Editing an antibody Fv against a Curtobacterium DUF2188 protein

The target is a DUF2188 domain-containing protein from Curtobacterium. The site is an arginine-bearing loop, together with neighbouring strands and a serine-containing loop.

Target sequence: MTDQHGITWQQDSETTWTARADDAVVATVTLGRQYELLSADDAVRGSHSSFGSAQAQFEAHRQWAESVQPD

Starting Fv: VH: EVQLVQSGAEVKKPGESLKISCKGSGYTFTDYGIGWVRQMPGKGLEWMGDILLEGPYPTYSEKFKVQVTISADKSISTAYLQWSSLKASDTAMYYCARRVTGDGFEDFIVLDYWGQGTLVTVSS VL: DIVMTQTPLSLSVTPGQPASISCRSSQSLDSSSGNTNLHWYLQKPGQSPQLLIYKVSNRFSGVPDRFSGSGSGTDFTLKISRVEAEDVGVYYCSQSNKESDTFGQGTKVEIK

The predicted pose of the binder on its target:
């Protein structure tokens, strides 16, 4: 639910979350034995002991990607 | 020093309830999970389930999901394994162990430090 | 669930000699992340299991360098280069994936 850097996180079920930018899905987190992050472009993935850690990984990657984008 | 200290041995009768405990110390309890492993007399190791302490969120082996309840009290760094009605076939050693998960790019899932075990004996 | 099969189930070793334990999984343990969550534990007589090797070949803290692990796919091996009396016990391989842990049957190592 936190909007940071143009990203909106939404919990879609007890075990799934999506991150959206301009209504496009840019990442998901799925809870199984642990929180599994996967970006929509398959460039970022991770396994985390908390949702916040998974969220932080994706947001840090996105900030980095924005910093290296051409104008 | 990472330590997992389990509650003492139990002698029970069929039909009785039981809750055994596993207290973690020497680390940030909520940064890890706790797994439970059964060892029947003379047999090998069987994973029963885990609990992620951040939630907390338990996950069960299919074999055990209707037989036991896994829970935790984060305020006292303690995880629990619980039966509502014991059977003689529940006689076993029960271990807790710290569940390590990788953060970031790699998935990494292992039980690194183990408790001393709790012997549960269920007999008439 | 992934079935883990160990061979041999029992091993009698002369002190100072090498030992080798095989572990085979029913499915490849290669993952999309490139990690292989294949681990080895030792349970000494009367003790809890202890982690020896994680992710195929990495020795856990305090584990002597006479223990080594190798393998990929479905076939994995634990080697003890020179067995000592303190190495007796039951060795278990295990896999951990997104759904479950499963253990091999165990290999009992003893000194003859």
């Amino acid at each position: 639910m936190t909007d940071q850097h143009g990203i909106t996180w939404q919990q879609d079920s007890e075990t799934t979350w999506t991150a959206r930018a301009d209504d496009a899905v840019v990442a998901t987190v799925t809870l199984g034995r642990q929180y599994e992050l996967l970006s929509a472009d398959d460039a970022v993935r991770g396994s985390h002991s908390s949702f916040g850690s998974a969220q932080a990984q994706f947001e840090a990657h996105r900030q980095w990607a924005e910093s290296v984008q051409p104008d | 020093e990472v330590q997992l200290v389990q509650s003492g041995a139990e002698v029970k009768k069929p039909g009785e309830s039981l809750k055994i405990s596993c207290k973690g110390s020497g680390y940030t309890f909520t940064d890890y999970g706790i797994g439970w492993v059964r060892q029947m007399p003379g047999k090998g190791l069987e994973w029963m389930g885990d609990i992620l302490l951040e939630g907390p969120y338990p996950t069960y082996s299919e074999k055990f999901k209707v037989q036991v309840t896994i829970s935790a009290d984060k305020s006292i760094s303690t995880a629990y394994l619980q039966w509502s009605s014991l059977k003689a076939s529940d006689t076993a050693m029960y271990y807790c162990a710290r569940r390590v998960t990788g953060d970031g790019f790699e998935d990494f899932i292992v039980l690194d430090y183990w408790g001393q075990g709790t012997l549960v004996t269920v007999s008439s | 669930d992934i079935v883990m099969t160990q061979t041999p189930l029992s091993l009698s070793v002369t002190p100072g000699q090498p030992a080798s334990i095989s572990c085979r999984s029913s499915q490849s343990l290669d993952s999309s992340s490139g990690n292989t969550n294949l681990h080895w534990y030792l349970q000494k007589p009367g003790q809890s299991p202890q982690l020896l090797i994680y992710k195929v070949s990495n020795r856990f803290s305090g584990v002597p360098d006479r223990f080594s692990g190798s393998g990929s796919g479905t076939d994995f091996t634990l080697k003890i280069s020179r067995v000592e009396a303190e190495d007796v016990g039951v060795y278990y391989c295990s896999q951990s994936n997104k759904e479950s842990d499963t253990f091999g049957q165990g290999t009992k190592v003893e000194i003859k």

These structures and effects are computational: a prediction, not an assay, decides each outcome. Numbering is sequential along each chain, without an antibody scheme.

At the start, target Arg33 forms salt bridges with heavy-chain Asp50 and light-chain Asp101, rests against heavy-chain Trp47, and lies near heavy-chain Arg99. Heavy-chain CDR2 and CDR3 cover the adjoining surface. Each step is compared with the parent, the best design so far.

The first step is light-chain Ser32Gly/Glu99Asp, and the variant is predicted to perform on par with the parent. Position 32 has no stable target contact either way, and both acids at 99 only graze target Arg33, so there seems little to gain or lose. Neither edit is kept.

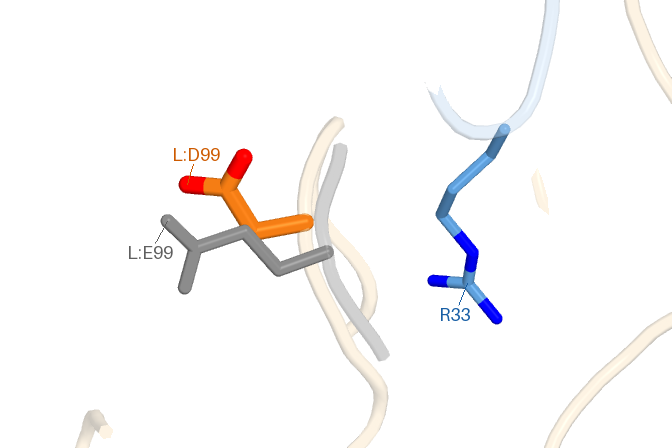
Light-chain Glu99Asp beside target Arg33, with the old side chain gray, the new one orange and target residues blue. Each close-up shows one of several predicted models, with close polar atoms joined by dashes; the discussion ignores those that don't recur across predictions.

With light-chain Glu99Val, modelled binding appears unaffected. Valine brushes target Arg33 as glutamate does, suggesting that this charge is dispensable. Light-chain Lys98 gains a salt bridge to target Glu36 without evident benefit, and the parent stays.

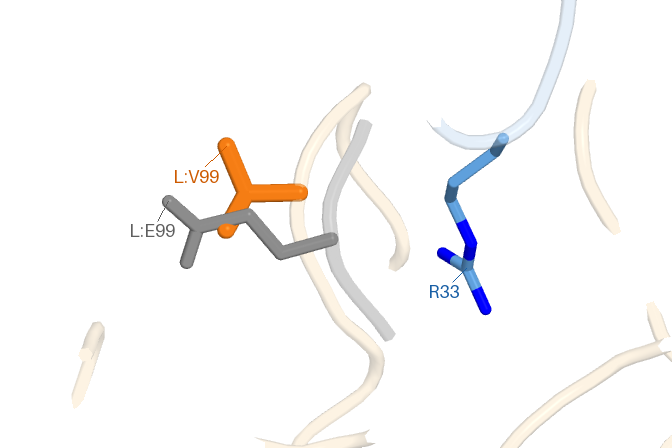
Light-chain Glu99Val beside target Arg33.

Taken on its own, heavy-chain Asp107Glu appears binding-neutral in the prediction. Aspartate lightly touches target Gln34 and Ser47, and glutamate only Ser47. The longer side chain keeps the charge and alters only marginal contacts. It is not carried forward.

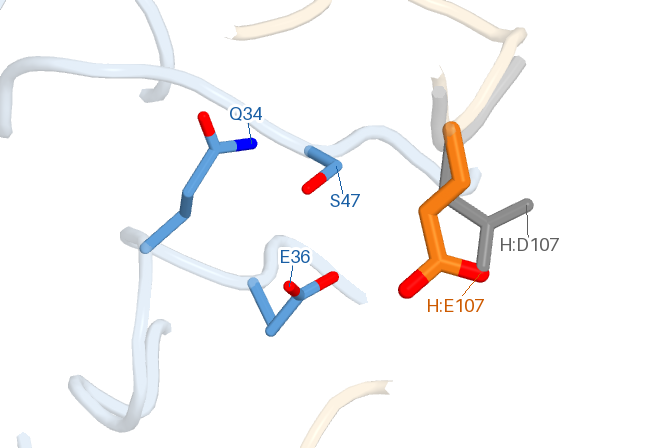
Heavy-chain Asp107Glu with target Gln34, Glu36 and Ser47.

The predicted effect of heavy-chain Glu54Asp/Thr59Ala plus light-chain Ser100Lys on binding is detrimental. In the parent, Glu54 rests against target Ser50, Thr59 hydrogen-bonds to the backbone of target Gly32, and the Ser100 backbone bonds to target Arg33. The variant cannot be placed reliably on the target, so its contacts are unknown and no single edit can be blamed. All are dropped.

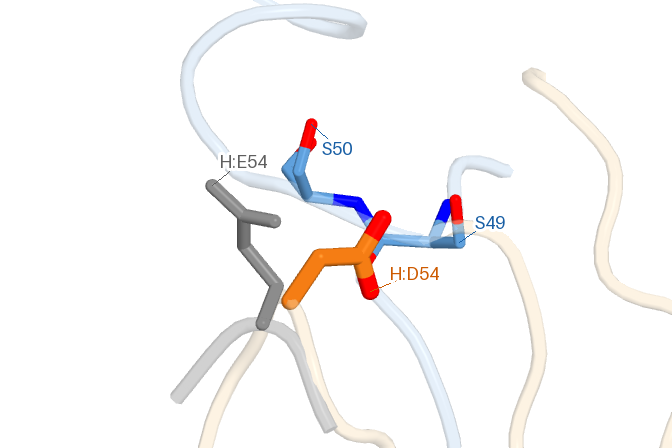
Heavy-chain Glu54Asp near target Ser49 and Ser50, with the variant laid onto the parent's pose.

The light-chain Ser32Leu variant is predicted to perform about as well as the parent. Neither residue holds a lasting contact with the target, so the added hydrophobic bulk apparently has nothing to settle against. The parent stays.

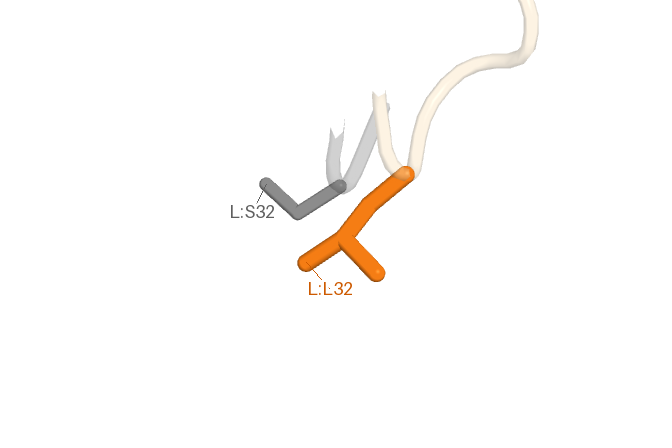
Light-chain Ser32Leu, with the old binder laid onto the new pose and no target residue close enough to draw.

In the presence of heavy-chain Gly55Ala, predicted binding is greatly enhanced. This CDR2 glycine has no stable contact, whereas alanine grazes target Leu31 and Tyr35. Heavy-chain Tyr57 also gains packing against target Thr15, while heavy-chain Thr101 loses its hydrogen bond to target Gln34. The methyl's own contacts are modest for so large an effect, so it may also help by limiting the loop's flexibility. This becomes the parent.

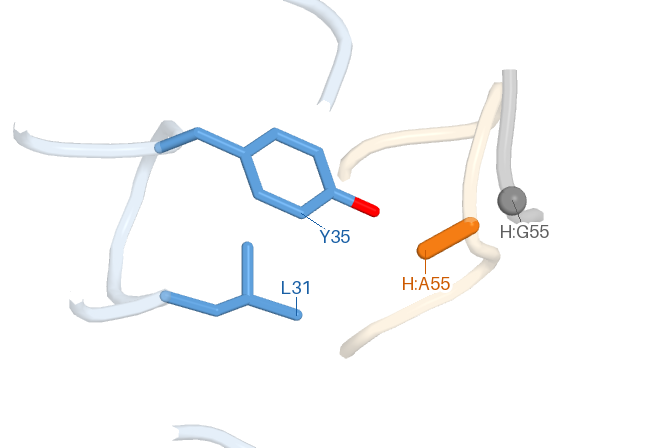
Heavy-chain Gly55Ala with target Leu31 and Tyr35.

By itself, heavy-chain Glu54Thr is predicted to strongly disfavor binding. Glutamate now hydrogen-bonds to target Tyr35 and lies against both that ring and target Ser50. With threonine, no dependable placement emerges. A short, branched, neutral residue plausibly lacks the reach or charge this spot needs, and the earlier loss involving aspartate is compatible with reach mattering. Glu54 stays.

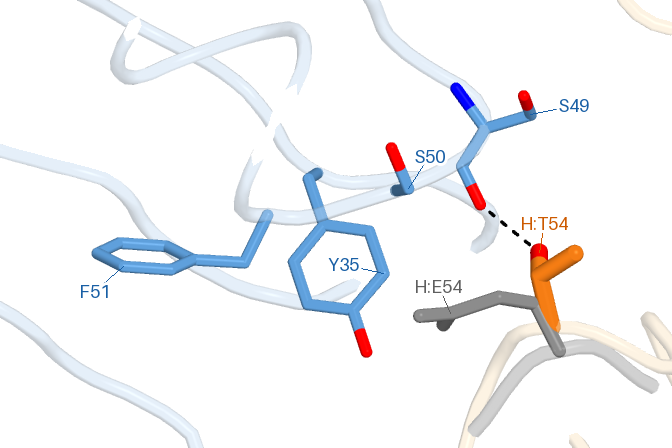
Heavy-chain Glu54Thr with target Tyr35, Ser49, Ser50 and Phe51.

The computed effect of heavy-chain Arg99Lys/Gly104Phe plus light-chain Ser100Lys is strongly detrimental. Lys99 adds a hydrogen bond to the backbone of target Arg33 but keeps a positive charge beside it, and Lys100 retains serine's backbone bond to that arginine. Phe104 trades glycine's backbone bonds to target Ser47 and His48 for packing against target Gln57, and heavy-chain Tyr57 loses its packing with target Thr15 and Leu31. Disrupted backbone pairing is a plausible cause, though it is not isolated here. Nothing is kept.

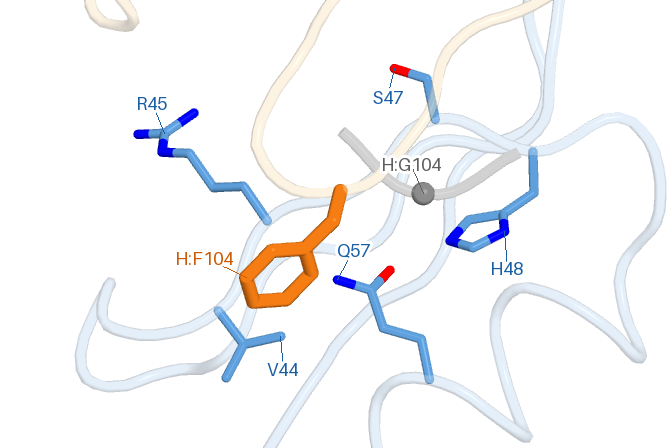
Heavy-chain Gly104Phe with target Val44, Arg45, Ser47, His48 and Gln57.

The variant with heavy-chain Arg99Met and light-chain Ser33Gly is predicted to perform better than the parent. Methionine lightly touches target Arg33 and removes the like charge next to it, while light-chain position 33 has no stable contact before or after. Heavy-chain Ile109 gains packing against Arg33, and heavy-chain Phe108 a backbone bond to target Gln34. Against that, heavy-chain Glu54 loses its bond to target Tyr35, and heavy-chain Asp107 nears the similarly charged target Glu36. Relief of repulsion at Arg33 is the likeliest explanation, although neither edit is tested alone. Both go forward.

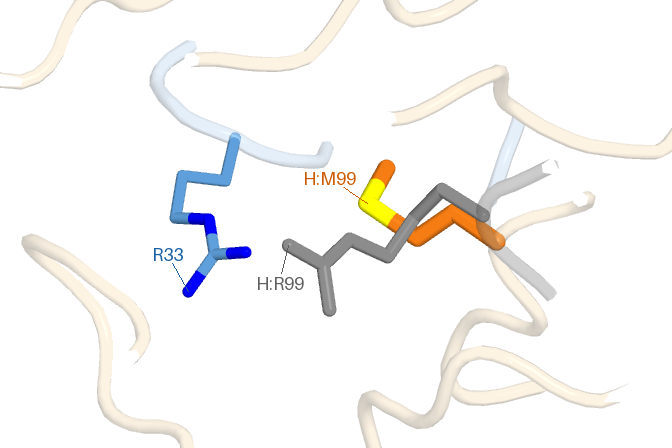
Heavy-chain Arg99Met beside target Arg33.

With heavy-chain Gly102Leu/Phe108Asn, modelled binding appears diminished. Both original CDR3 residues hydrogen-bond to target Gln34 through their backbones, and neither replacement maintains a target contact. Heavy-chain Thr101 also stops resting against Gln34. Since side-chain edits remove backbone bonds here, the loop has probably changed shape. The pair is discarded.

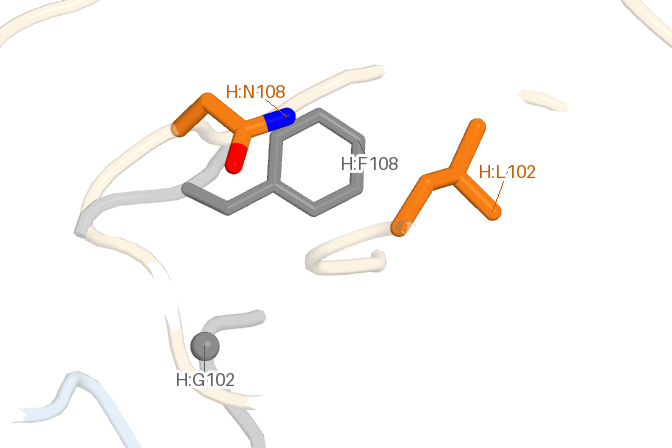
Heavy-chain Gly102Leu/Phe108Asn, with the old binder laid onto the new pose and no target residue close enough to draw.

Taken together, heavy-chain Thr59Arg and light-chain Ser96Asp/Ser100Arg are predicted to disfavor binding strongly. Arg59 extends threonine's packing against target Arg33 to target Gly32, position 96 still grazes Arg33, and position 100 keeps its backbone bond. Elsewhere, heavy-chain Tyr57 loses packing with target Leu31 and Gly32, and heavy-chain Gly102 its bond to target Gln34. Two added arginines may crowd and repel the target's own, but the edits cannot be separated. The parent stays.

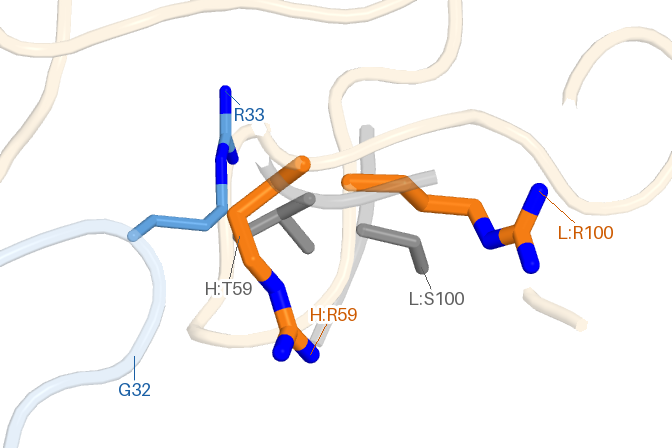
Heavy-chain Thr59Arg and light-chain Ser100Arg with target Gly32 and Arg33.

The predicted effect of heavy-chain Ile109Leu on binding is neutral. Isoleucine lies against target Arg33 and Gln34, and leucine only against Gln34. Packing with target Leu31 meanwhile passes from heavy-chain Tyr57 to Ala55 and Pro56. These exchanges seem to balance, and the edit is not kept at this step.

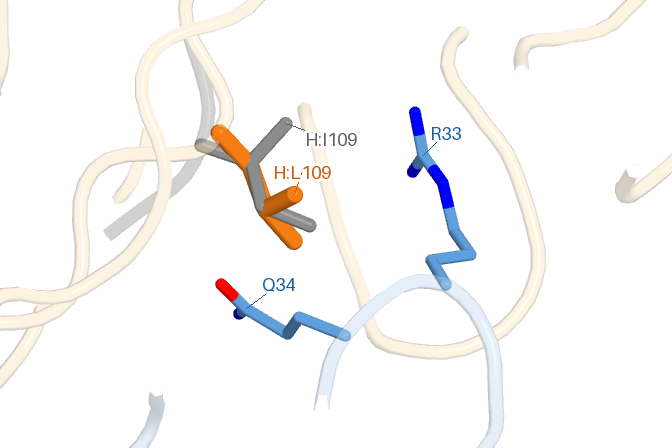
Heavy-chain Ile109Leu with target Arg33 and Gln34.

Against the target, the heavy-chain Leu52His/Phe105Leu variant is predicted to perform worse than the parent. Histidine retains leucine's packing with target Gln34, Tyr35 and Ser49, adds Leu31, and hydrogen-bonds to the Ser49 backbone. Position 105 skims target Arg45 and Gln57 either way. Heavy-chain Phe108 loses its backbone bond to Gln34, but other hydrogen bonds appear, so the contacts do not explain the decline. Both edits are dropped.

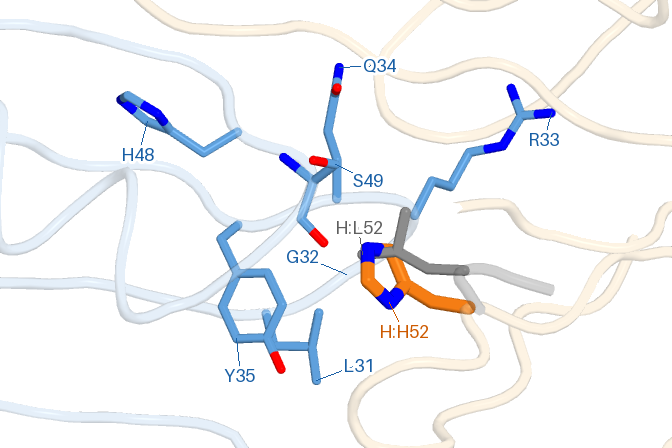
Heavy-chain Leu52His with target residues including Leu31, Gln34, Tyr35 and Ser49.

In the presence of heavy-chain Pro56Ser/Ile109Leu and light-chain Ser96Gly, computed binding appears enhanced. The edited positions keep their roles: 56 has no stable contact, 109 lies against target Arg33 and Gln34, and 96 brushes Arg33. Elsewhere, heavy-chain Leu52 gains packing with Arg33 and heavy-chain Glu54 regains its hydrogen bond and packing with target Tyr35, while heavy-chain Phe108 loses its bond to Gln34. Ile109Leu alone is neutral, so the other edits, or the combination, may let the loops settle better. All three enter the parent.

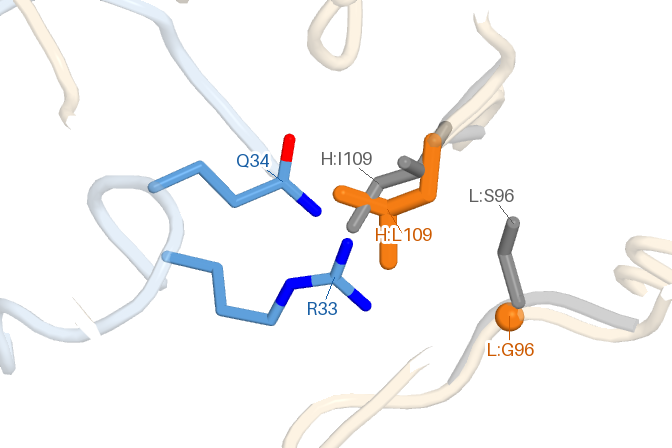
Heavy-chain Ile109Leu and light-chain Ser96Gly with target Arg33 and Gln34.

On its own, heavy-chain Gly104Thr appears to disfavor binding in the model. Glycine pairs backbone to backbone with target Ser47 and also hydrogen-bonds to target Gln57, whereas threonine merely rests against Gln57. Heavy-chain Leu52 and Met99 lose packing with target Ser49 and Arg33, respectively. Phenylalanine also loses the Ser47 pairing, suggesting that a side chain here keeps CDR3 from lying close to the strand. Glycine stays.

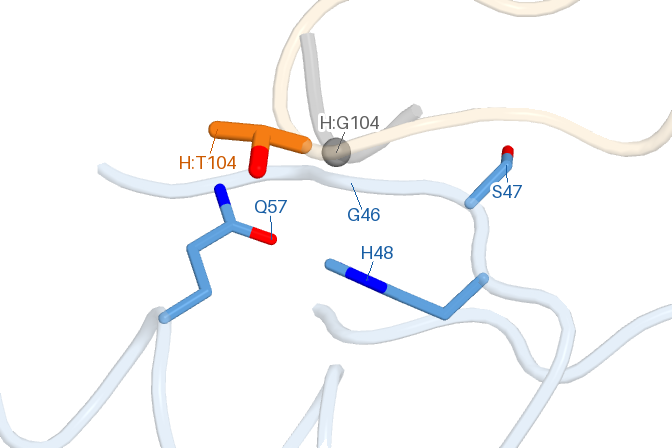
Heavy-chain Gly104Thr with target Gly46, Ser47, His48 and Gln57.

The modelled effect of heavy-chain Asp107Gln/Leu109His on binding is strongly detrimental. In this parent, Asp107 hydrogen-bonds to target Gln34 and lies against target Ser47. Glutamine removes the like charge near target Glu36 but only grazes all three. Histidine preserves leucine's contacts with target Arg33 and Gln34, yet heavy-chain Leu52 and Met99 lose their packing with Arg33. Either the lost aspartate contacts or a polar ring in place of leucine could be responsible. Neither edit is kept.

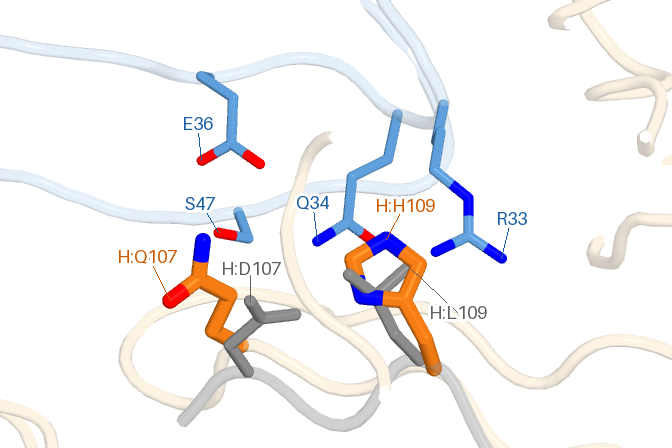
Heavy-chain Asp107Gln/Leu109His with target Arg33, Gln34, Glu36 and Ser47.

The heavy-chain Asp103Glu variant is predicted to perform on par with the parent. Both acids pair with target Ser47 through the backbone, which probably explains why side-chain length matters little. Heavy-chain Gly104 loses its bond to target Gln57 at no evident cost. The parent stays.

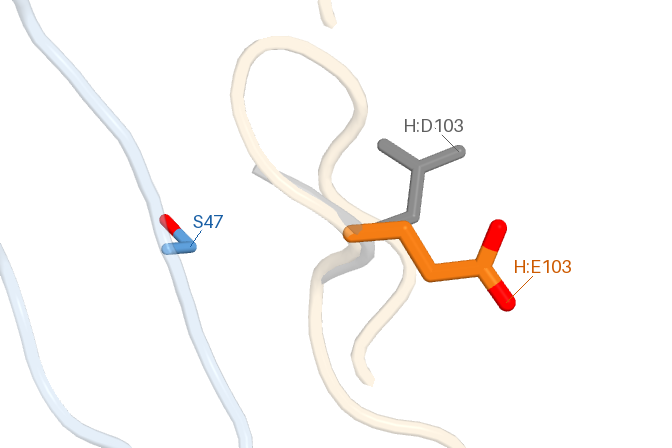
Heavy-chain Asp103Glu beside target Ser47.

With heavy-chain Leu52Tyr/Asp107Gln, predicted binding is greatly diminished. Tyrosine keeps leucine's packing with target Tyr35 and Ser49 and bonds to the Ser49 backbone, but gives up target Arg33 and Gln34. Gln107 again loses aspartate's bond to Gln34, and heavy-chain Met99 loses packing with Arg33. New bonds from heavy-chain Asp103 to Ser49 apparently do not compensate. Asp107Gln is common to two large losses, which makes it suspect without isolating it. Both edits are dropped.

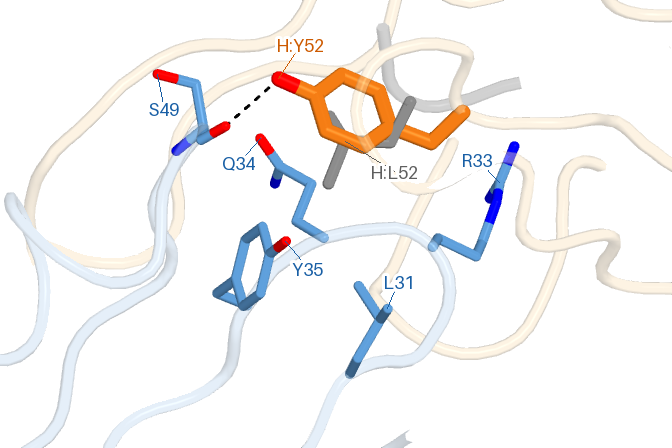
Heavy-chain Leu52Tyr with target Leu31, Arg33, Gln34, Tyr35 and Ser49.

The best design overall carries heavy-chain Gly55Ala/Pro56Ser/Arg99Met/Ile109Leu and light-chain Ser33Gly/Ser96Gly. It is predicted to bind far better than the starting Fv, and its interface is modelled with confidence.

Final Fv: VH: EVQLVQSGAEVKKPGESLKISCKGSGYTFTDYGIGWVRQMPGKGLEWMGDILLEASYPTYSEKFKVQVTISADKSISTAYLQWSSLKASDTAMYYCARMVTGDGFEDFLVLDYWGQGTLVTVSS VL: DIVMTQTPLSLSVTPGQPASISCRSSQSLDSSGGNTNLHWYLQKPGQSPQLLIYKVSNRFSGVPDRFSGSGSGTDFTLKISRVEAEDVGVYYCSQGNKESDTFGQGTKVEIK

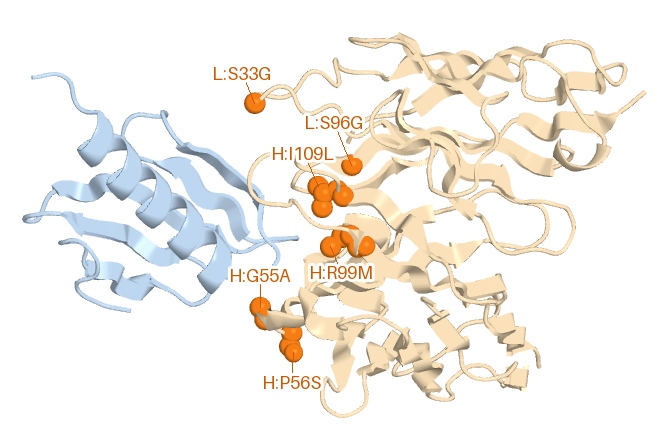
The whole final complex, with the target pale blue, the binder pale orange and side chains that differ from the start as orange spheres.

The predictions favor a binder that encloses target Arg33 with acids, backbone hydrogen bonds and uncharged packing. The acids are heavy-chain Asp50 and light-chain Asp101, neither of which is varied here. Light-chain Asn97 and Ser100 supply the backbone bonds, and heavy-chain Trp47, Leu52, Thr59, Met99 and Leu109 the packing.

Near target Leu31 and Tyr35, the clearest preferences are a small alanine at heavy-chain 55 and a long, acidic glutamate at 54, with the Tyr57 ring packing alongside. Along target Gln34 and Ser47, the favored heavy-chain CDR3 bonds through its backbone at 102 to 104, with glycine at 104 and, less certainly, glycine at 102 and an acid at 107.

The predictions argue against shortening heavy-chain Glu54 or adding bulk at heavy-chain 104. On the weaker evidence of combined edits, they also disfavor positive charge around target Arg33 and rings at heavy-chain 52. Edits at light-chain 32 and 99 offer little, and extra hydrogen bonds alone do not ensure better predicted binding.